# Shaping a minibinder for a ubiquitin-like domain

Our target is a ubiquitin-like domain-containing protein from Patella caerulea.

Here is the target sequence: MGYVEEKDMINLTILYDEINIRVSRNQTIREVEAIIQEEYRRRYHISDVDDYIYNIYSKKQNRRIYDSFNNNNKDLPLSFYGIENGDEVEWWSH

And here is our starting minibinder: DELPLDLAKNKNDPNKPGTIILRPKGSKLLFHFTQVEILDDGKSALLRRVKSGKEYILERKGDKLFLRDKAEPDKTKVSEVVLV

The two are predicted to dock like this:
Amino acid sequence: MGYVEEKDMINLTILYDEINIRVSRNQTIREVEAIIQEEYRRRYHISDVDDYIYNIYSKKQNRRIYDSFNNNNKDLPLSFYGIENGDEVEWWSH
Amino acid sequence: DELPLDLAKNKNDPNKPGTIILRPKGSKLLFHFTQVEILDDGKSALLRRVKSGKEYILERKGDKLFLRDKAEPDKTKVSEVVLV
């Protein structure tokens, strides 16, 4: 029987765009970014939203936790970046 | 008194269209476009996305602006945007 373990699931809010998603803390930045990009395509009908992320700012941690010039490994899990259940993040693509 | 859609000038070449920045209402996303051509007596404009080159139509309806993908056949797929 395969199912996602509840202990690993987190609720994550993407600020200002009001994207609320439930993801695993073990999912990578790349995997979560794809989910967010699809929601942007659905909401705004701008098909070329495939731009890379530039920054992730965590409101709970009050700091930039991902920066395309520093600390930028998209294949690490959310937990590596300290993202926890109920976090609110600004997730920018430029 | 409505403003024309072409509010930007290319500072390096005044004979080229400038860049405009649009933000979908309710979002922090910023999309950069060049303004290719003014249409419909200033009520709409052909835009080209700077990063991809994809073409979009920006349309003024009253005091609001709406953006749609020029290639999208379903013309109800529009986004309200704000000029930044």
């Amino acid at each position: 029987m395969g199912y996602v373990e509840e202990k690993d699931m987190i609720n994550l809010t993407i600020l200002y765009d009001e994207i609320n998603i439930r993801v695993s803390r073990n999912q990578t930045i790349r995997e979560v970014e794809a989910i967010i990009q699809e929601e942007y395509r659905r909401r705004y009908h701008i098909s070329d939203v495939d731009d890379y992320i530039y920054n992730i700012y965590s409101k709970k941690q009050n700091r930039r936790i991902y920066d395309s010039f520093n600390n930028n490994n998209k294949d690490l899990p959310l937990s590596f970046y300290g993202i926890e259940n109920g976090d609110e993040v600004e997730w920018w693509s430029h | 008194d409505e403003l024309p859609l072409d509010l930007a000038k290319n500072k390096n070449d005044p004979n080229k269209p400038g860049t405009i920045i649009l933000r979908p209402k309710g979002s922090k996303l910023l999309f950069h476009f060049t303004q290719v051509e003014i249409l419909d007596d200033g009520k709409s404009a052909l835009l080209r996305r700077v990063k991809s080159g994809k073409e979009y139509i920006l349309e003024r309806k009253g005091d609001k602006l709406f953006l749609r993908d020029k290639a999208e056949p379903d013309k109800t797929k529009v986004s309200e945007v704000v000029l930044v």

Every structure and every change in binding we discuss is computed, not measured.

## 1. S52N and K77Y

The prediction for S52N with K77Y is strongly unfavorable against the baseline, our best design so far, which remains the starting sequence. Both binder positions sit in loops: Ser52 hydrogen-bonds to target Asp48, and Lys77 rests against target His45. The longer asparagine may misplace that hydrogen bond, but the candidate cannot be reliably positioned on the target, so we cannot check.

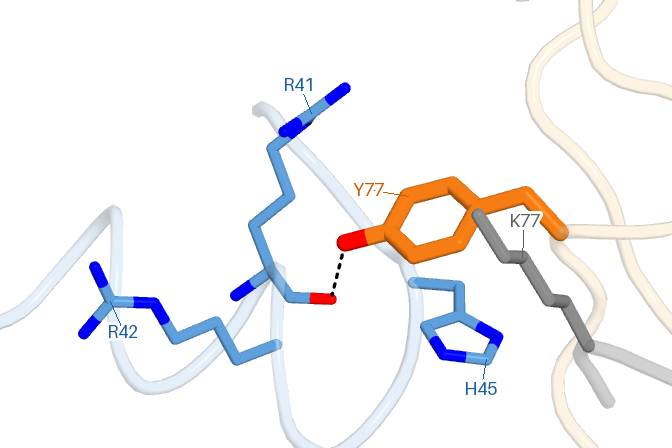
K77Y is shown near target Arg41, Arg42 and His45, with the old side chain gray, the new one orange and target residues blue. These views use one predicted model apiece and draw its polar contacts as dashes; the text follows the consensus of the predictions, so the two can differ.

## 2. F31Y and S52D

The modelled effect of F31Y with S52D is a large reduction in binding, so we keep neither. Binder Phe31, on strand 2, nestles against target Ile46 and Val49, hydrophobic company that may not suit an added hydroxyl. Meanwhile, S52D would put a negative charge beside target Asp48. Either could hurt, though we have no trustworthy complex to inspect.

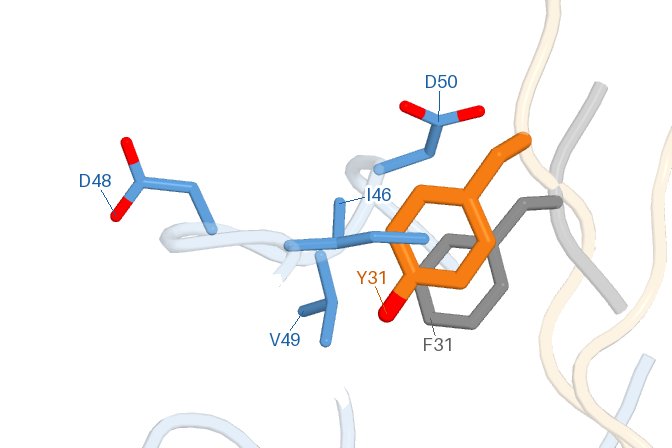
F31Y is shown with target Ile46, Asp48 and Val49.

## 3. K25E, F31Y and R49L

With K25E, F31Y and R49L, predicted affinity is lower, and the baseline stands. Binder Lys25, in a loop, only grazes target Tyr44, whereas binder Arg49, on strand 3, forms a salt bridge with target Asp48. Leucine cannot make that bridge, and the tyrosine hydroxyl is back too. The new binding geometry is uncertain, leaving the cause open.

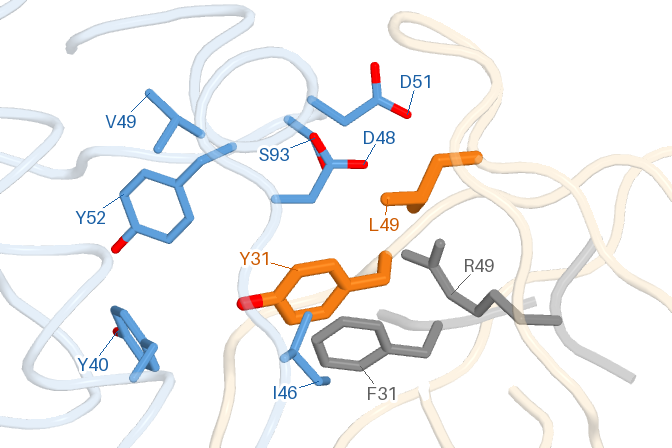
F31Y and R49L appear among target Ile46, Asp48, Val49 and Tyr52.

## 4. G26K, S27L, K51T and S79F

After G26K, S27L, K51T and S79F, the binder is expected to hold on more loosely, so we set these aside. In the baseline's loops, Gly26 skims the target, Ser27 hydrogen-bonds to target Asp17, and Lys51 meets target Asp51. Binder Ser27 and Ser79, the latter on strand 6, both touch target Tyr44. Enlarging these serines removes their hydroxyls and might crowd that ring, although no dependable arrangement emerges to show it.

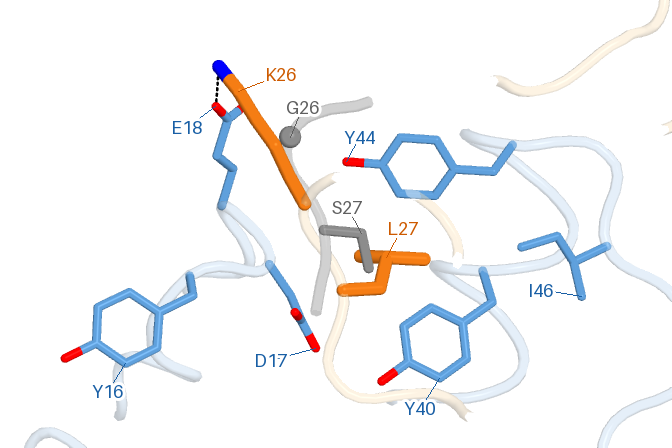
S27L and G26K are drawn beside target Tyr16, Asp17 and Tyr44.

## 5. L29Q, K51G, K54L and K77Q

For L29Q, K51G, K54L and K77Q, the forecast is unfavorable, and the baseline is unchanged. Binder Leu29 reaches from its loop to target Tyr40 and Tyr44, an aromatic surface that probably prefers leucine to polar glutamine. The binder also sheds lysines lying against target Asp51, Asp48 and His45. Losing positive charge near the acids could matter, but this candidate's placement is unresolved.

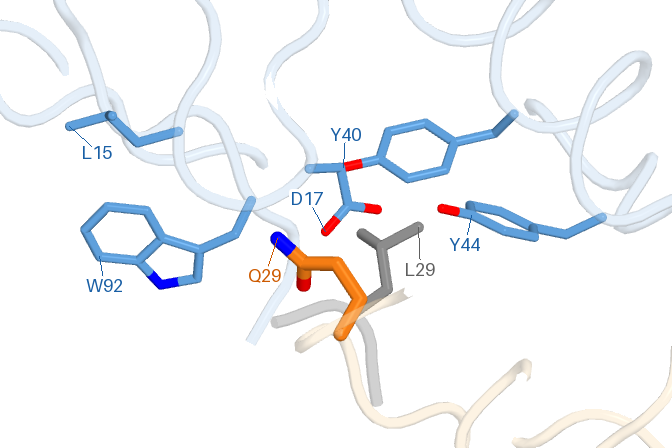
L29Q is shown near target Tyr40, Tyr44 and Trp92.

## 6. P24L, R49Y, L67G and K77P

Judged against the baseline, P24L, R49Y, L67G and K77P sharply reduce computed binding, and we drop them. Binder Pro24 contacts target Tyr44, and binder Leu67, on strand 5, covers target Ile46. Glycine removes that cover and may loosen the strand, tyrosine cannot replace Arg49's salt bridge, and the new proline constrains a binder loop. Without a credible bound structure, all remain suspects.

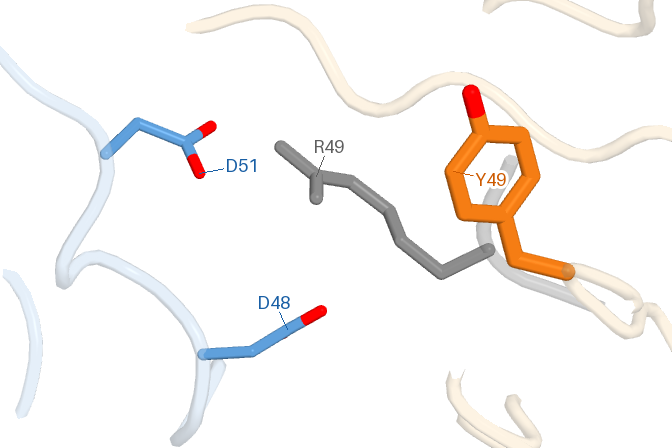
R49Y, laid onto the earlier design's pose, is shown with target Asp48 and Asp51.

## 7. S27T, L29I and R49E

The candidate with S27T, L29I and R49E has much lower predicted affinity, so it goes no further. The first two mutations look conservative, yet both add branching close to the backbone where the binder meets target Tyr44. R49E reverses the charge facing target Asp48. Repulsion is a plausible explanation, though the new contacts are too uncertain to read.

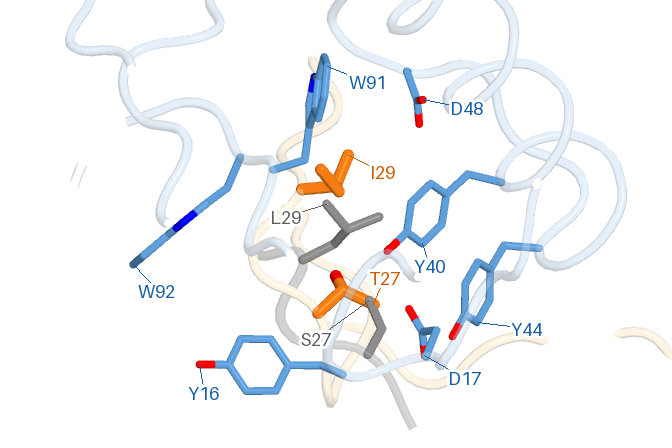
L29I and S27T appear with target Asp17, Tyr40 and Tyr44.

## 8. S27V and K28I

After S27V and K28I, the modelled grip is far looser, and we stay with the baseline. There, binder Lys28 lies along target Tyr16 and pairs with target Glu90, while binder Ser27 bonds to target Asp17. We get no reliable view of the candidate bound, but neither hydrocarbon side chain could supply those polar interactions.

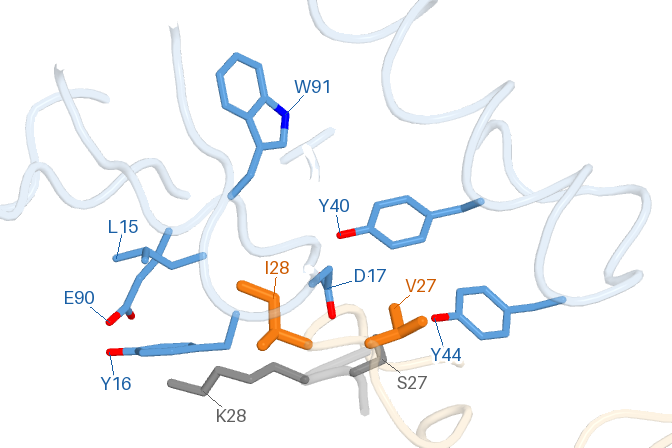
K28I and S27V are shown beside target Tyr16, Asp17 and Glu90.

## 9. G26K, K28N, K51G and S79V

The prediction for G26K, K28N, K51G and S79V is essentially no change, so the baseline stays. Binder Lys26 brushes the target as lightly as glycine does, and Val79 preserves the contact with target Tyr44. Binder Asn28 gives up the bridge to target Glu90 but reaches target Trp92, while Gly51 lets go of target Asp51. Either those lost contacts matter little, or the gains offset them.

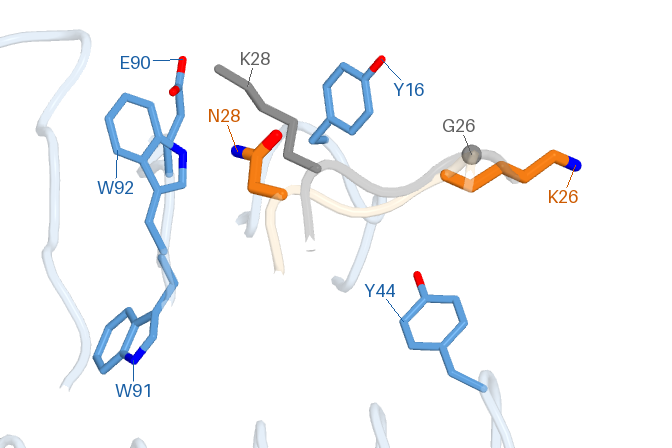
K28N and G26K are drawn with target Tyr16, Glu90 and Trp92.

## 10. G26D, R49Q, K54D and Y56W

The computed effect of G26D, R49Q, K54D and Y56W is a steep reduction in binding, and none is kept. Binder Arg49 joins Lys54 and Tyr56, both on strand 4, around target Asp48. These mutations remove that cluster's positive charges and tyrosine hydroxyl, and add acids near target Asp48 and Asp17. Charge mismatch seems likely, though there is no settled complex to confirm it.

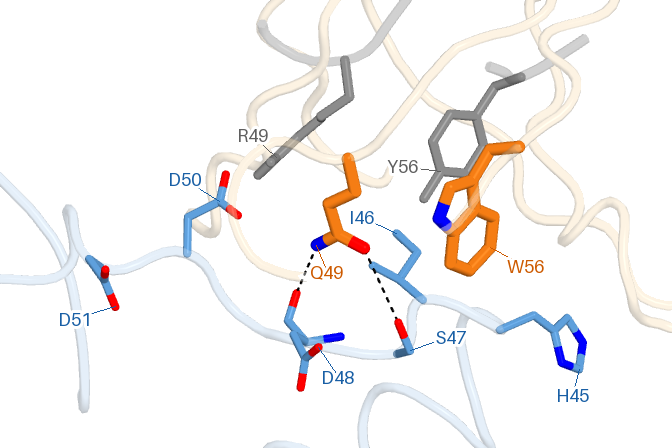
Y56W and R49Q appear near target Ile46, Ser47 and Asp48.

## 11. S27K and K51R

With S27K and K51R, expected affinity falls well below that of the baseline, which we retain. Arginine preserves the charge beside target Asp51, and lysine might seem a natural partner for target Asp17. Perhaps serine's short reach matters more there than charge. The mutations come together and the docking is unclear, so that is only an inference.

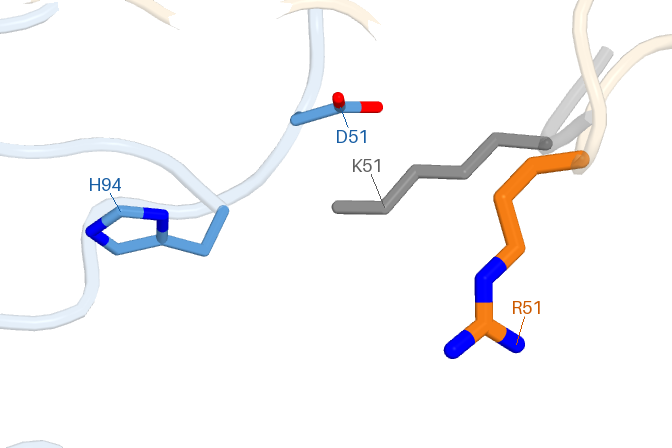
K51R, laid onto the earlier design's pose, is shown with target Asp51 and His94.

## 12. P24I and G26K

After P24I and G26K, the binder is predicted to hold on more tightly, and this becomes our baseline. On strand 1, binder Ile24 keeps proline's contact with target Tyr44 and extends to target Ile46. Binder Lys26 makes a backbone-to-backbone hydrogen bond with target Asp17. Elsewhere, binder Ser79 gains a bond to the backbone of target Tyr44, while binder Lys51 and Leu67 lose their contacts.

Notice that G26K makes no such backbone bond in candidate 9. Its effect probably depends on its neighbors, and replacing the rigid proline may let the loop settle.

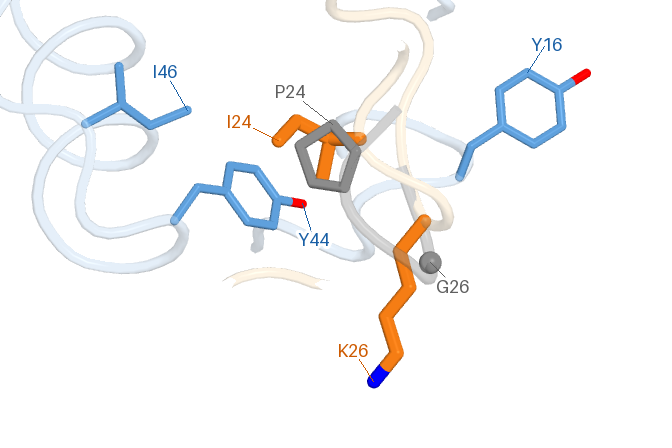
G26K and P24I are shown with target Tyr16, Tyr44 and Ile46.

## 13. D6R, I24P, K26G and K28H

For D6R, I24P, K26G and K28H, the computed verdict is unfavorable, so the baseline holds. Binder position 6, in a loop, makes no lasting target contact either way. Binder His28 finds hydrogen bonds to target Asp17, but Pro24 no longer reaches target Ile46, and binder positions 26 and 79 lose their bonds to the target backbone. Undoing the previous gains plausibly outweighs whatever histidine adds.

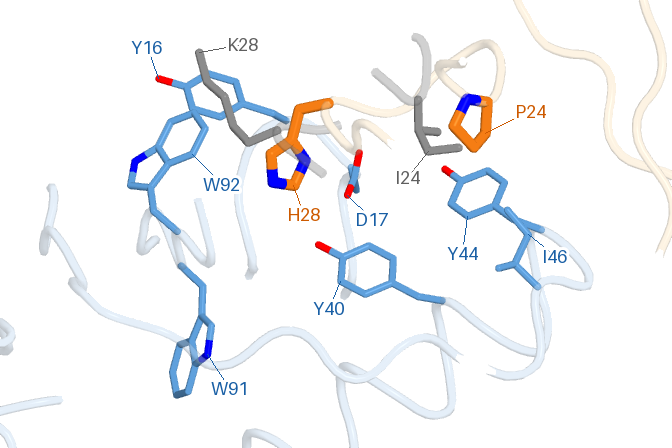
K28H and I24P appear beside target Asp17, Tyr44, Ile46 and Trp92.

## 14. S27N, K54M and K77N

Together, S27N, K54M and K77N greatly reduce modelled binding, and we discard them. Binder Met54 and Asn77 still touch target Asp48 and His45, respectively. Binder Asn27 still hydrogen-bonds to target Asp17 but leaves target Tyr44, and neighboring Lys26 loses its backbone bond. Farther off, the binder gains bonds to target Ser47 while losing a contact with target Val49 and a bond to the Asp48 backbone. Keeping a hydrogen-bond donor at binder position 27 may not be enough if the loop shifts.

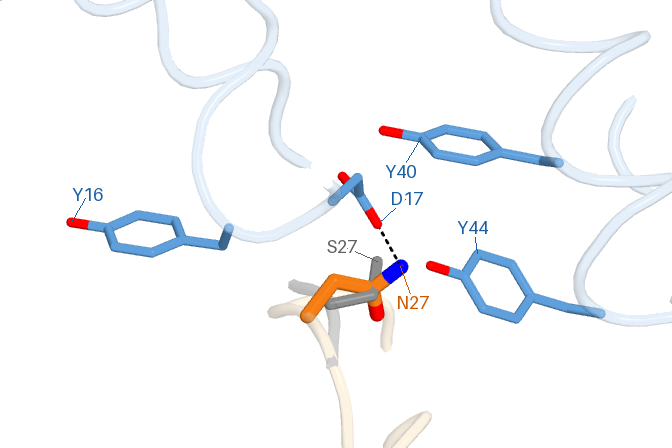
S27N is drawn with target Tyr16, Asp17, Tyr40 and Tyr44.

## 15. E2N, T19V, K28A and H32D

With E2N, T19V, K28A and H32D, predicted affinity is higher, and all four enter the baseline. Binder loop positions 2 and 19 have no stable target contact before or after. Binder Ala28 leaves target Tyr16, stays against Trp92, and pairs backbone to backbone with target Ser93. On strand 2, binder Asp32 hydrogen-bonds to target His94, where the old histidine has no steady partner.

Binder Tyr56 also settles against target Asp48, while Ser27 slips off target Tyr44. The new bonds to the target's tail may explain the gain, but no mutation is tested alone.

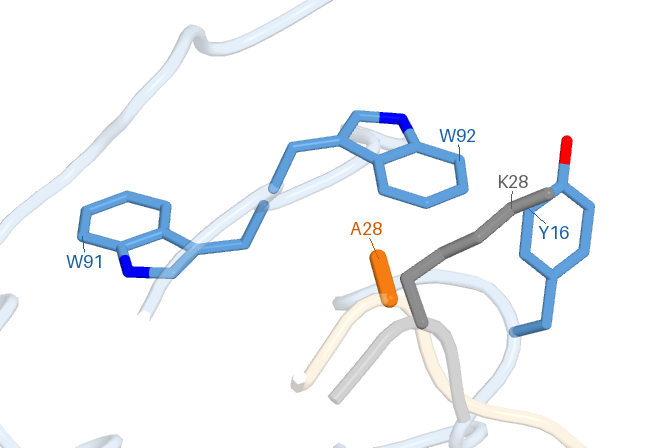
K28A is shown near target Tyr16, Trp91 and Trp92.

## 16. A28N, R49K, D69L and K77N

After A28N, R49K, D69L and K77N, the binder is expected to hold on about as tightly, so we keep the baseline. Binder Asn28 and Asn77 preserve their predecessors' contacts, and Lys49 retains arginine's salt bridges to target Asp48 and Asp50. Binder Leu69, on strand 5, picks up target Ile46, and contacts form with target Asp51 and His94. However, binder Leu29 and Ser79 stop leaning on target Tyr44, so the changes may simply cancel.

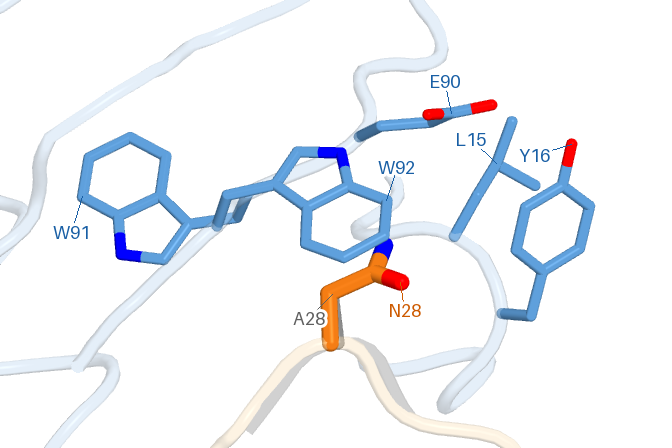
A28N appears with target Tyr16, Glu90 and Trp92.

## 17. L30I, F31L and R49M

The prediction for L30I, F31L and R49M is favorable, and we carry them forward. On strand 2, binder Ile30 trades target Tyr54 for Trp92 and His94, still bonding through its backbone to target Ser93. Binder Leu31 keeps target Ile46 and exchanges Val49 for Tyr52. Binder Met49 gives up the salt bridges and lies against target Asp48 and Tyr52.

Binder Asp32 and Lys51 also engage target Tyr52, although Leu29 loses target Tyr44. A snugger fit around Tyr52 may more than repay the lost charge pairs.

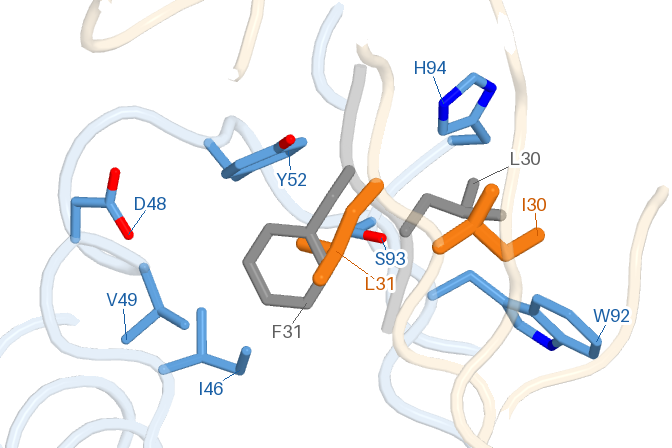
L30I and F31L are shown with target Ile46, Tyr52, Trp92 and His94.

## What this target wants

Candidate 17 is our best design, predicted to bind far better than the start. It carries E2N, T19V, P24I, G26K, K28A, L30I, F31L, H32D and R49M.

Here is its sequence: DNLPLDLAKNKNDPNKPGVIILRIKKSALILDFTQVEILDDGKSALLRMVKSGKEYILERKGDKLFLRDKAEPDKTKVSEVVLV

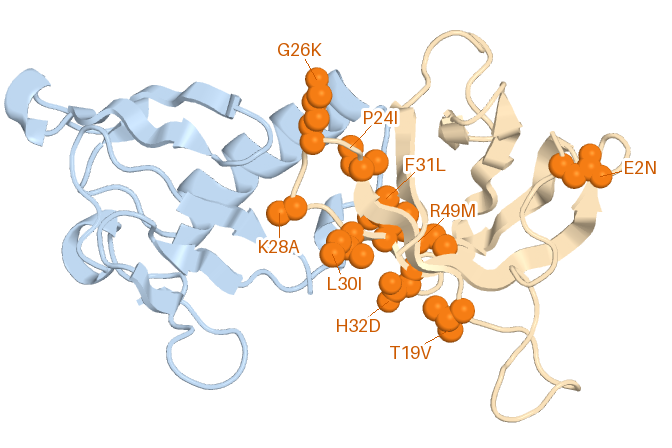
The final complex shows the target in pale blue and the binder in pale orange, with side chains that differ from the start as orange spheres.

Because the mutations come in groups, our lessons are inferences. The predictions favor aliphatic binder side chains against the target's hydrophobic surfaces: Ile24 on Tyr44, Leu29 on Tyr40 and Val49, Ile30 on Trp92, and Leu31 on Ile46 and Tyr52. They also favor backbone hydrogen bonds, from binder position 26 to target Asp17 and from positions 28 and 30 to target Ser93. A small side chain suffices at binder position 28, and aspartate suits position 32, facing target His94.

The target's acids appear to want well-placed hydroxyls: binder Ser27 for Asp17, and binder Ser52 and Tyr56 for Asp48, with Lys54 alongside. Binder position 49 need not be positive, since methionine serves in the company of Ile30 and Leu31.

Finally, the predictions discourage acids at binder positions 49, 52 and 54, tyrosine at 31, and replacing Ser27 or Ser52. Every candidate that makes one of those changes is predicted to bind more weakly than its baseline.